Substitutions in a minibinder against a viral head-to-tail stopper

The binder covered an arginine-rich surface on the head-to-tail stopper of Halorubrum tailed virus, made up of the N-terminal segment, neighbouring strands, a short helix and a loop near the C-terminus. All structures and outcomes here were computed, with a prediction model scoring each interface, and none was confirmed by experiment.

Target sequence: MIPNRWTHRLTVERETDSAGTDEYGQPLPGGSETVIGDEPVRYRPESTEYVRTETVERVQRAATVVTRGHLFGELQEGDTLELTPLGGGTTISDVEVVGVEPQYGRHKRPTSLVIEVDGV

Starting binder, 82 residues: QSILLQFIDENAYKFKKLFDKYDLDIEPAAANAWDFVEALGKGDSVEEALEKFKEVDKYYYDDPNKNVEILRKIYEDYLASQ

The two are predicted to dock like this:
């Protein structure tokens, strides 16, 4: 698929153990590392959908990030996401991975991932 | 660099038409062409951009060189149509 379906760039940060000590021997705070950088993704914000039945029902849909499948196994619970709109605008930070749902087309390996995120 | 990215965004429909013309039916490969387009926009050579495409695309296919050659052909035809 050509890029016009992507909405954001994804950066994924992961907490690391303490980075050592400063010049005075005091422990530095635990750092973070970038495990995925500048990945094109589609961000689907949290939404409400109305399902038409005999009565109208309101369904809440969680926020998700749809990525390419080669990231399968690269993400873990507790990773934090940063989402930067491709067209410009406010970066969404401190987004947390809650779950990863691989999607398979006709391949044995995932073609895309649907990532459930904490909407903060 | 930003001018080239803007050009690519403005021509995304033409790229999609070229993919459809060559029956690039491999949905992951079409999505992975993003890395090729972005590398070109950042000033990489065609060969560098194709390599960045291949590094992602090889995850999905046993013979990624086939898709590299298809993408190269698509891009060459695009240039000739300018």
């Amino acid at each position: 698929m050509i890029p016009n379906r992507w909405t954001h760039r994804l950066t994924v940060e992961r907490e690391t153990d303490s980075a050592g000590t400063d010049e005075y021997g005091q422990p530095l705070p635990g750092g973070s590392e970038t495990v995925i950088g500048d990945e094109p993704v589609r961000y689907r914000p949290e939404s409400t959908e109305y399902v038409r039945t005999e009565t109208v029902e309101r369904v809440q849909r969680a926020a998700t990030v749809v990525t390419r499948g080669h990231l399968f196994g690269e993400l873990q619970e507790g990773d934090t996401l940063e989402l930067t709109p491709l067209g410009g605008g406010t970066t969404i930070s401190d987004v947390e991975v809650v779950g990863v749902e691989p999607q398979y087309g006709r391949h044995k390996r995932p073609t895309s991932l649907v990532i459930e995120v904490d909407g903060v | 660099q930003s001018i080239l990215l803007q050009f690519i965004d403005e021509n995304a429909y033409k790229f999609k038409k070229l993919f459809d013309k060559y029956d690039l039916d491999i949905e992951p490969a079409a999505a992975n062409a993003w890395d090729f387009v972005e590398a070109l926009g950042k000033g990489d050579s065609v060969e560098e951009a194709l390599e960045k495409f291949k590094e992602v695309d090889k995850y999905y296919y046993d013979d990624p060189n086939k898709n590299v050659e298809i993408l190269r052909k698509i891009y060459e035809d695009y240039l000739a149509s300018q």

Binder helix 2 set W34 against target P3, W6, P40 and L86, while its D35 and E38 paired with target R68 and R9. Helix 3 placed V56, Y59 and Y60 around target H70. Each mutant was built on and compared with the parent, meaning the best design so far.

The first mutant, A29G+D44E+D77E, changed three residues with no steady hold on the target. It was superior by the score and became the parent. The new residues made no contacts either, but binder Y60 left target G69 for H107, R109 and the P110 backbone, suggesting an indirect effect.

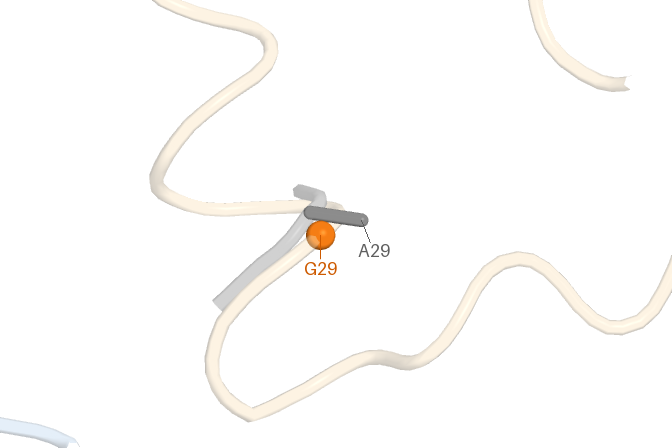
A29G, with the old side chain gray and the new orange; target residues, otherwise blue, are too distant to appear. Throughout, dashed lines are the polar contacts of just the one model drawn; a bond that most other predictions lack is treated as absent in the text.

In I8F+E27K+N32S+E38T, binder I8 had touched target P3, E27 the target's R106 backbone and T111, and E38 its R9, while N32 grazed its R68. This mutant was far inferior by the score and could not be placed reliably. Losing two acids beside so basic a surface was a plausible cause.

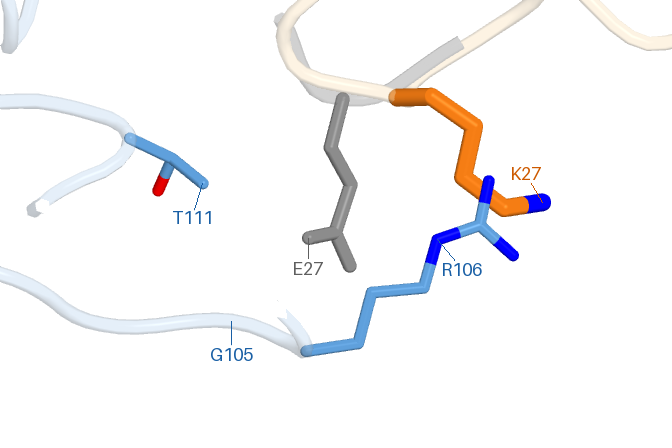
E27K, overlaid on the parent's pose, with target G105, R106 and T111.

Next came E10I+P28D+G29V, where only P28 had a contact, resting on target H107. The result was superior by the score, and all three substitutions were kept. Binder D28 hydrogen-bonded to that histidine and I10 met target I2. The pose shifted, bringing binder Q1 and Q6 to target N4, and D23 replaced D25 as the binder's partner for target R106. Any of these gains might have contributed.

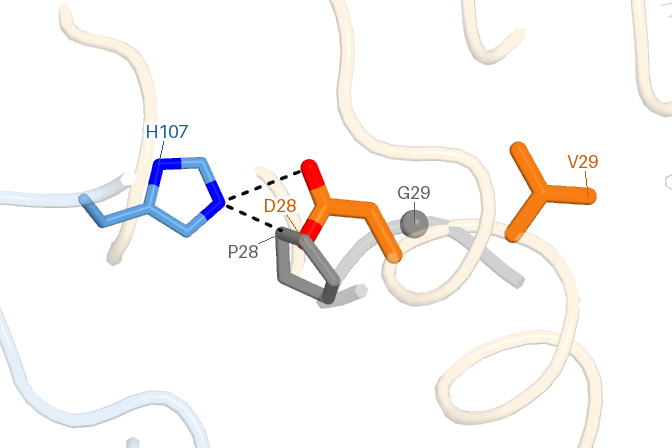
P28D and G29V with target H107.

L5M+A31W+W34E+D35Q centred on helix 2. Binder A31 had lain against target R5 and W6, W34 against target W6, R9, P40 and L86, and D35 against target R68; L5 brushed target W6. By the score it was far inferior, and no dependable pose emerged. Crowding at position 31, lost aromatic packing and a lost salt bridge were all candidates.

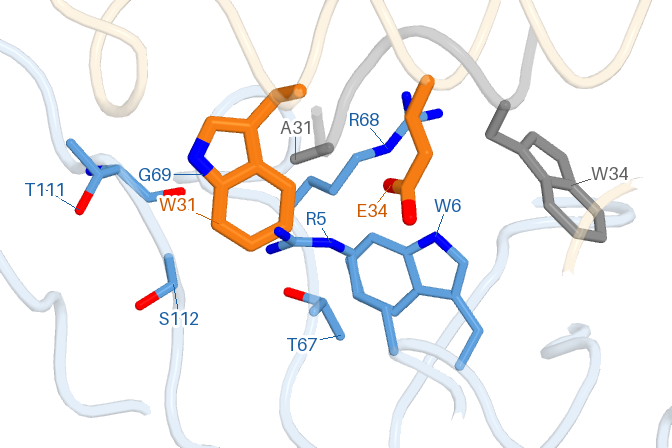
A31W and W34E, overlaid on the parent's pose, with target R5, W6, R68 and neighbours.

A31F+V56A+Y60F altered the residues lying on target R5 and W6, on H70 and on H107, respectively. It proved far inferior by the score. Binder F31 reached target W6 and R68, and F60 touched target H107 and T111, but A56 lost its contact. The added aromatic packing apparently did not make up for the other changes.

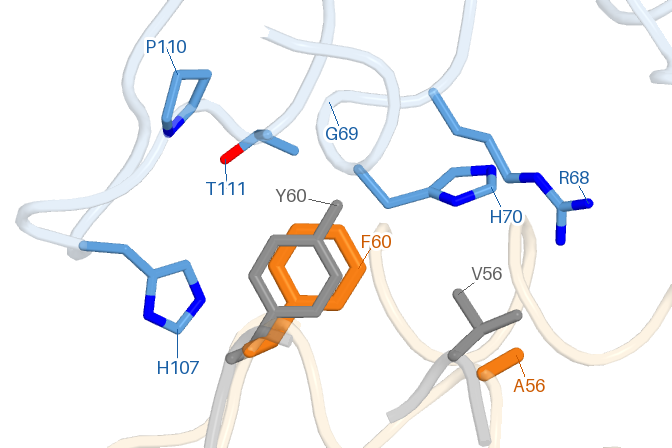
Y60F and V56A with target H70, H107, T111 and neighbours.

In E47D+V56M+K58G, V56 had touched target H70, K58 had skimmed target R109, and E47 had no partner. The mutant was inferior by the score. Binder M56 kept the histidine contact, though A31 lost target R5. The contacts explained little, but glycine may have loosened helix 3.

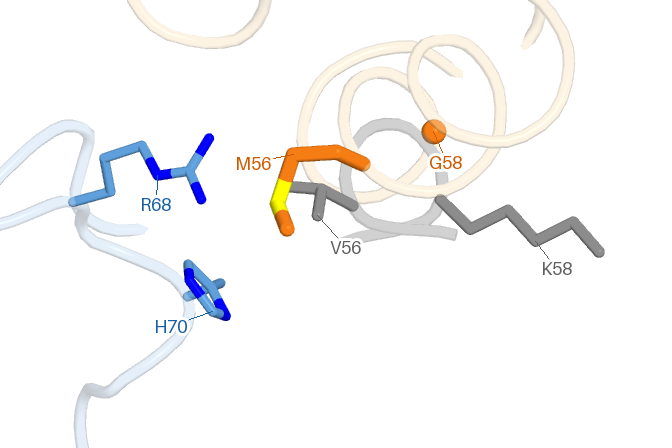
V56M and K58G with target R68 and H70.

I10M+A31F+K58P replaced residues touching target I2, target R5 and W6, and, faintly, target R109. It came out far inferior by the score, with its placement uncertain. Proline probably disturbed helix 3, and phenylalanine may have been too bulky at position 31.

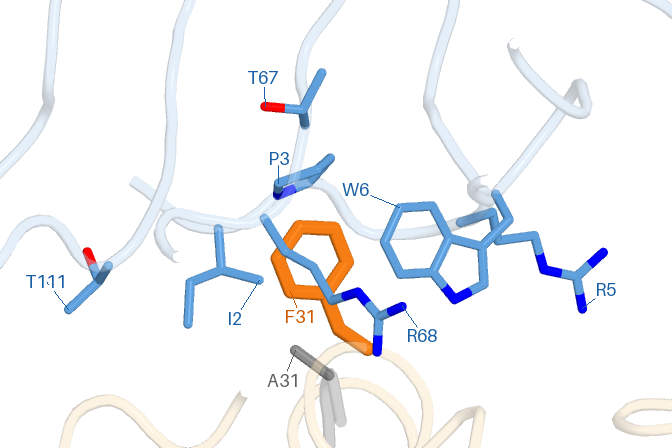
A31F with target R5, W6, R68 and neighbours.

In D25Q+A30D+E38S+Y59L, D25 and A30 had made only glancing contacts, E38 had paired with target R9, and Y59 had engaged target G69, H70 and R109. The score ranked it far inferior. In a shifted pose, binder L59 held only target R109, and the salt bridges to target R9 and R106 disappeared. A new one between binder K42 and target D38 seemed poor compensation.

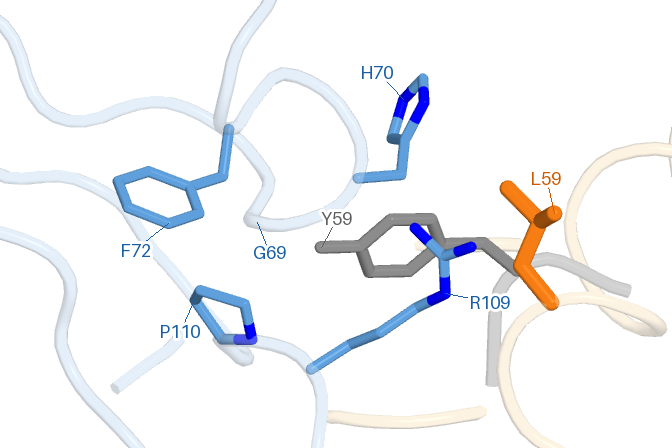
Y59L with target G69, H70, F72, R109 and P110.

Q1L+D23Q+Y59Q changed the same tyrosine, along with the partners of target N4 and R106. This too was far inferior by the score. Binder Q59 retained only target H70, L1 had no steady contact, and Q23 merely grazed target R106. The lost charge pair and reduced packing probably shared the cost.

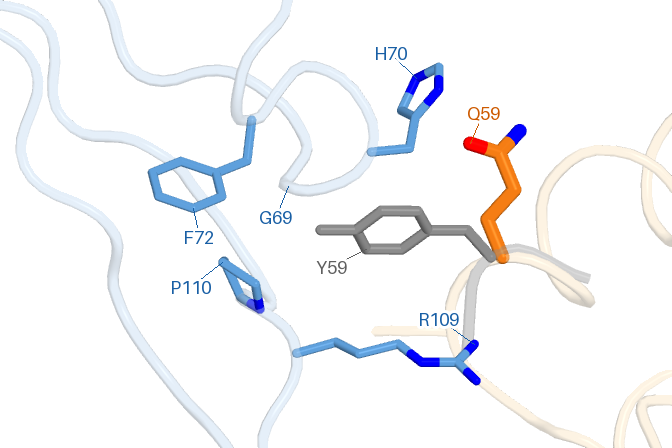
Y59Q with target G69, H70, F72, R109 and P110.

Before I10L+D25G+E27L+Y60H, binder I10 lay on target I2, D25 brushed target R106 and H107, E27 formed a salt bridge with target R5, and Y60 leaned on target H107. The mutant was far inferior by the score and had no trustworthy pose. Leucine could not replace the charge at position 27, one likely factor among several.

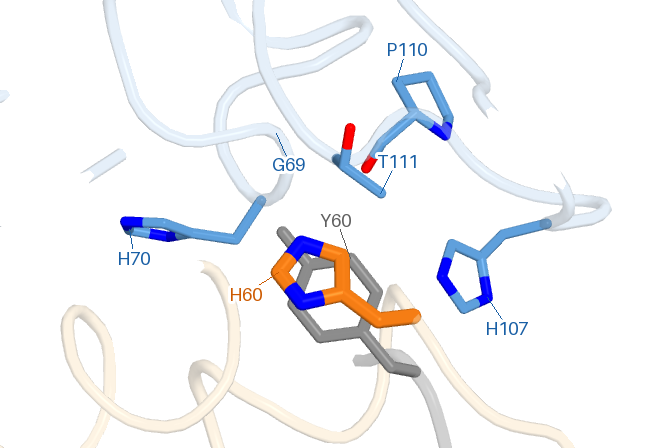
Y60H with target G69, H70, H107, P110 and T111.

Q1D+W34Y+Y59K replaced the glutamine on target N4, the tryptophan spanning target W6, R9, P40 and L86, and the tyrosine beside target H70. Far inferior by the score, it yielded no convincing complex. Shrinking one aromatic residue and placing lysine near target R109 could each have hurt.

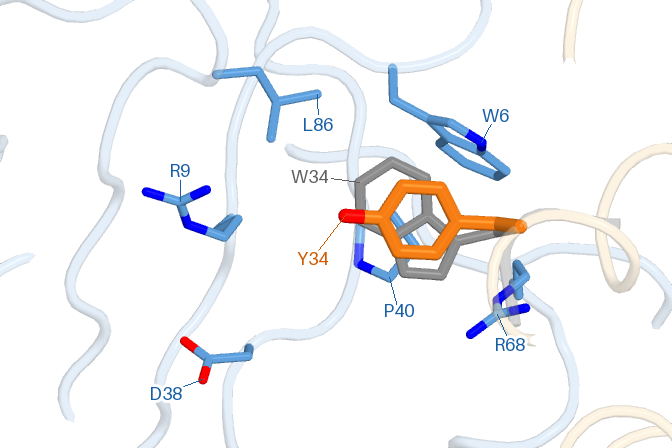
W34Y with target W6, R9, P40, L86 and neighbours.

Q1D+E27F+Y59K repeated two of those substitutions, with the third at the partner of target R5. Again the result was far inferior by the score, and the pose was unresolved. Keeping binder W34 was thus insufficient, perhaps because both E27F and Y59K worsened the charge match.

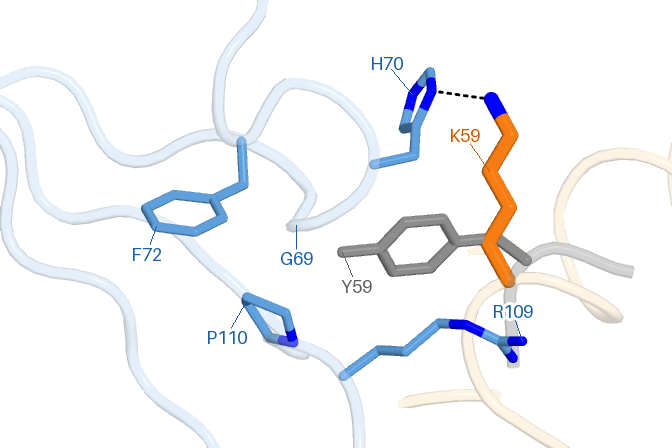
Y59K with target G69, H70, F72, R109 and P110.

A31Y+W34L+K58Y changed both helix 2 residues lying on target W6, plus the lysine grazing target R109. It was far inferior by the score and found no reliable position. Leucine probably covered less of the target than the indole had, while tyrosine may have crowded position 31.

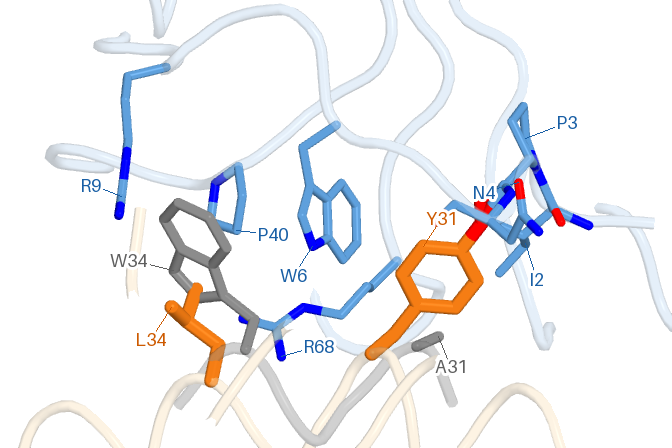
W34L and A31Y with target W6, R9, P40 and neighbours.

A31L+W34Y+D57E+K58S revisited those positions and included D57, which had no steady contact. By the score, this was also far inferior. Binder L31 touched target W6 and R68, but Y34 reached only target P40, and the binder's N-terminal region released target I2 and N4. The smaller ring seemed unable to span the tryptophan's patch.

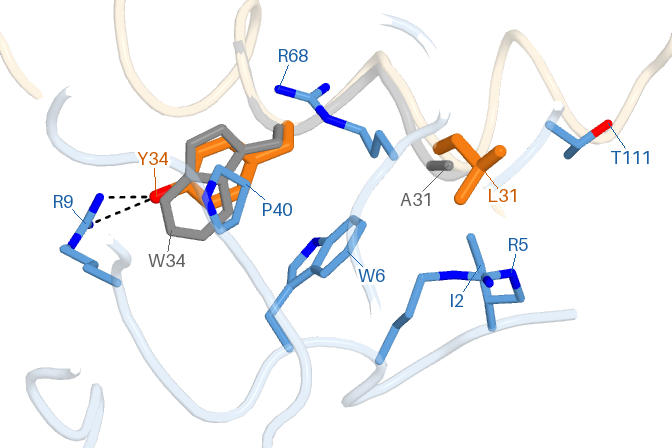
W34Y and A31L with target W6, R9, P40, R68 and neighbours.

Of the residues changed in K52A+E55A+D62E+N67S, only D62 had touched the target, lightly at R109. The mutant was superior by the score and became the parent. None of the new residues made a steady contact, but binder Y60 gained target R109 and the P110 backbone, D23 added a backbone hydrogen bond to target R106, and Y59 left target G69. Helix-favoring alanines may have adjusted helix 3, though no substitution was tested alone.

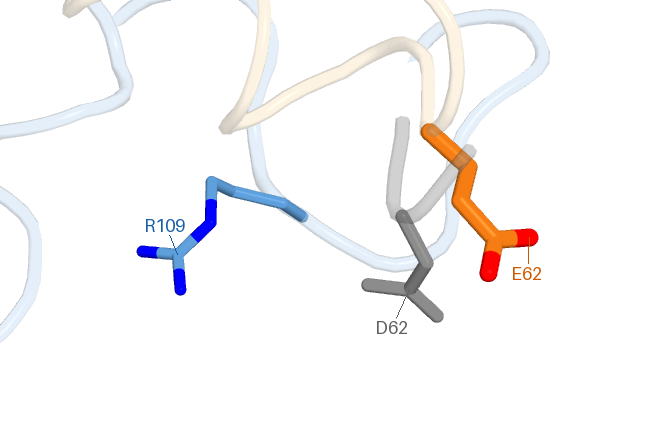
D62E with target R109.

L24Q+D25Y+E27M replaced two loop residues at target R106, L24 only just in contact, and the acid paired with target R5. It ranked far inferior by the score, without a credible pose. Removing negative charge near these arginines was the simplest explanation.

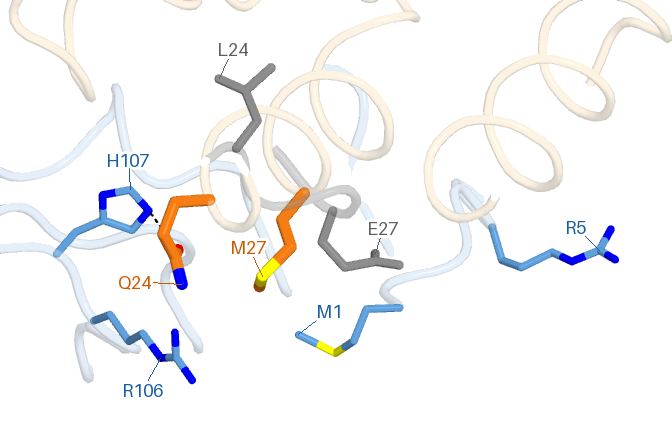
L24Q and E27M with target M1, R5, R106 and H107.

In L5Q+D35E+Y59V, L5 had brushed target W6, D35 had paired with target R68, and Y59 had rested on target H70 and R109. The mutant was about level by the score, so the parent stayed. Binder Q5 settled on target W6, E35 preserved the salt bridge, and V59 kept target H70, while contacts around target R106 and H107 rearranged. In this background, the ring at position 59 appeared dispensable.

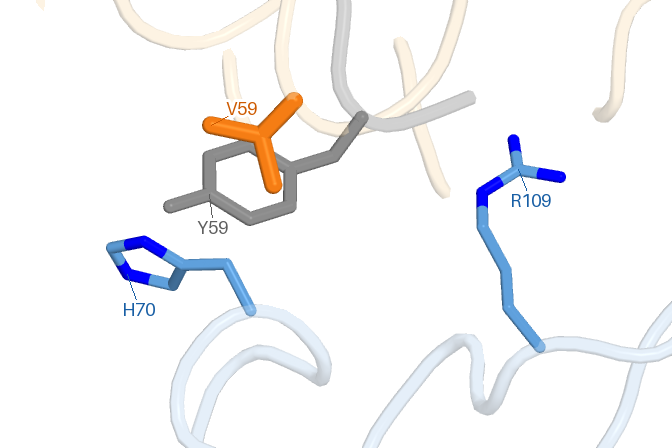
Y59V with target H70 and R109.

Q1Y+E27Y+D28K changed the partners of target N4, R5 and H107. It was far inferior by the score, and its placement was unreliable. Removing two acids and adding a lysine presumably suited this basic surface poorly.

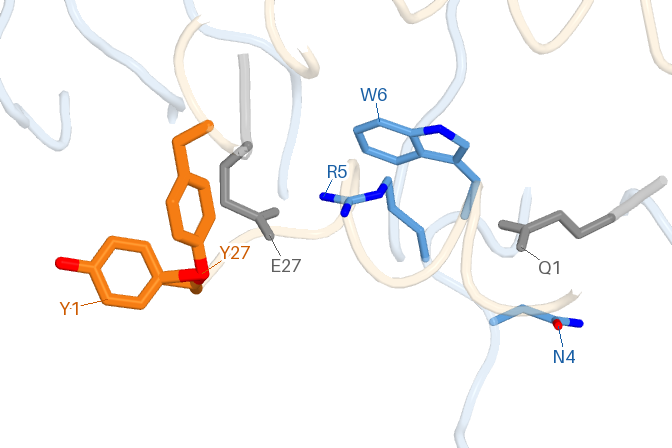
E27Y and Q1Y, overlaid on the parent's pose, with target N4, R5 and W6.

In Q6W+D28T+A31E+Y60H, Q6 and D28 had hydrogen-bonded to target N4 and H107, A31 had touched target W6, and Y60 had linked target H70, H107, R109 and P110. The score placed it far inferior. Binder E31 gained a salt bridge to target R5, and the new tryptophan met target P3. However, the bonds to target N4 and H107 were gone, and H60 held only target G69 and P110, losses that probably outweighed the gains.

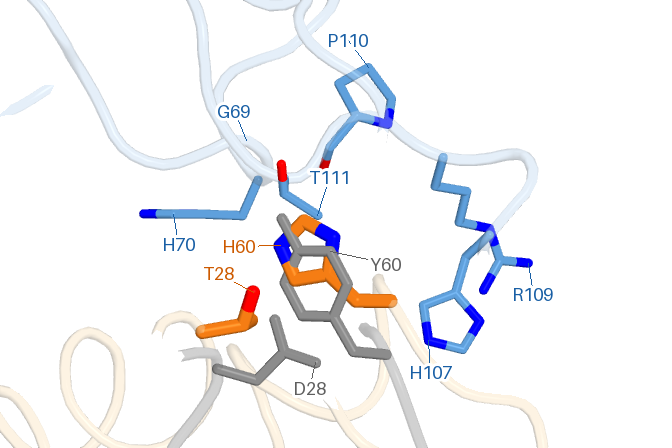
Y60H and D28T with target G69, H70, H107, R109, P110 and T111.

The best design was the K52A+E55A+D62E+N67S mutant, which also carried A29G+D44E+D77E and E10I+P28D+G29V, leaving valine at position 29. It was far superior to the start by the score, and its interface was predicted with confidence.

Final binder: QSILLQFIDINAYKFKKLFDKYDLDIEDVAANAWDFVEALGKGESVEEALEAFKAVDKYYYEDPNKSVEILRKIYEEYLASQ

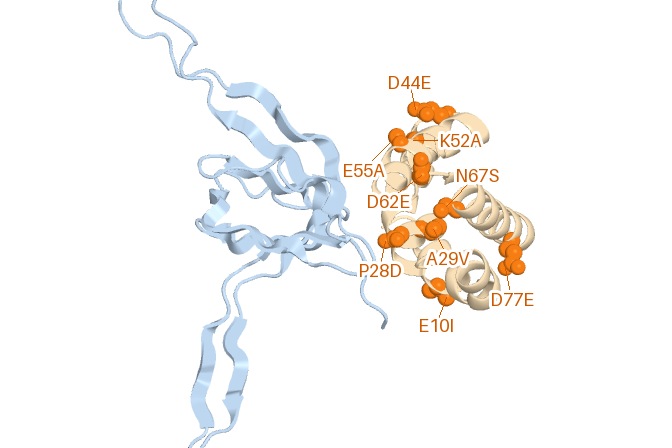
The final complex, with the target pale blue, the binder pale orange and side chains that differ from the start as orange spheres.

Because substitutions always came in groups, preferences at single positions remained inferences. The predictions favored acids facing the target's arginines: binder D9 and E27 at target R5, D23 at target R106, aspartate or glutamate at position 35 for target R68, and E38 at target R9. They also favored a broad tryptophan at binder position 34 over target W6, P40 and L86, a small alanine at 31, D28 hydrogen-bonding to target H107, and Y60 supplying both a ring and a hydroxyl. Binder positions 56 and 59 provided nonpolar packing on target H70, with valine tolerated at 59 in one background. The combinations to avoid, by these predictions, were those that enlarged binder A31, replaced W34 or Y60, removed interface acids, especially E27, or pointed lysine toward this basic surface.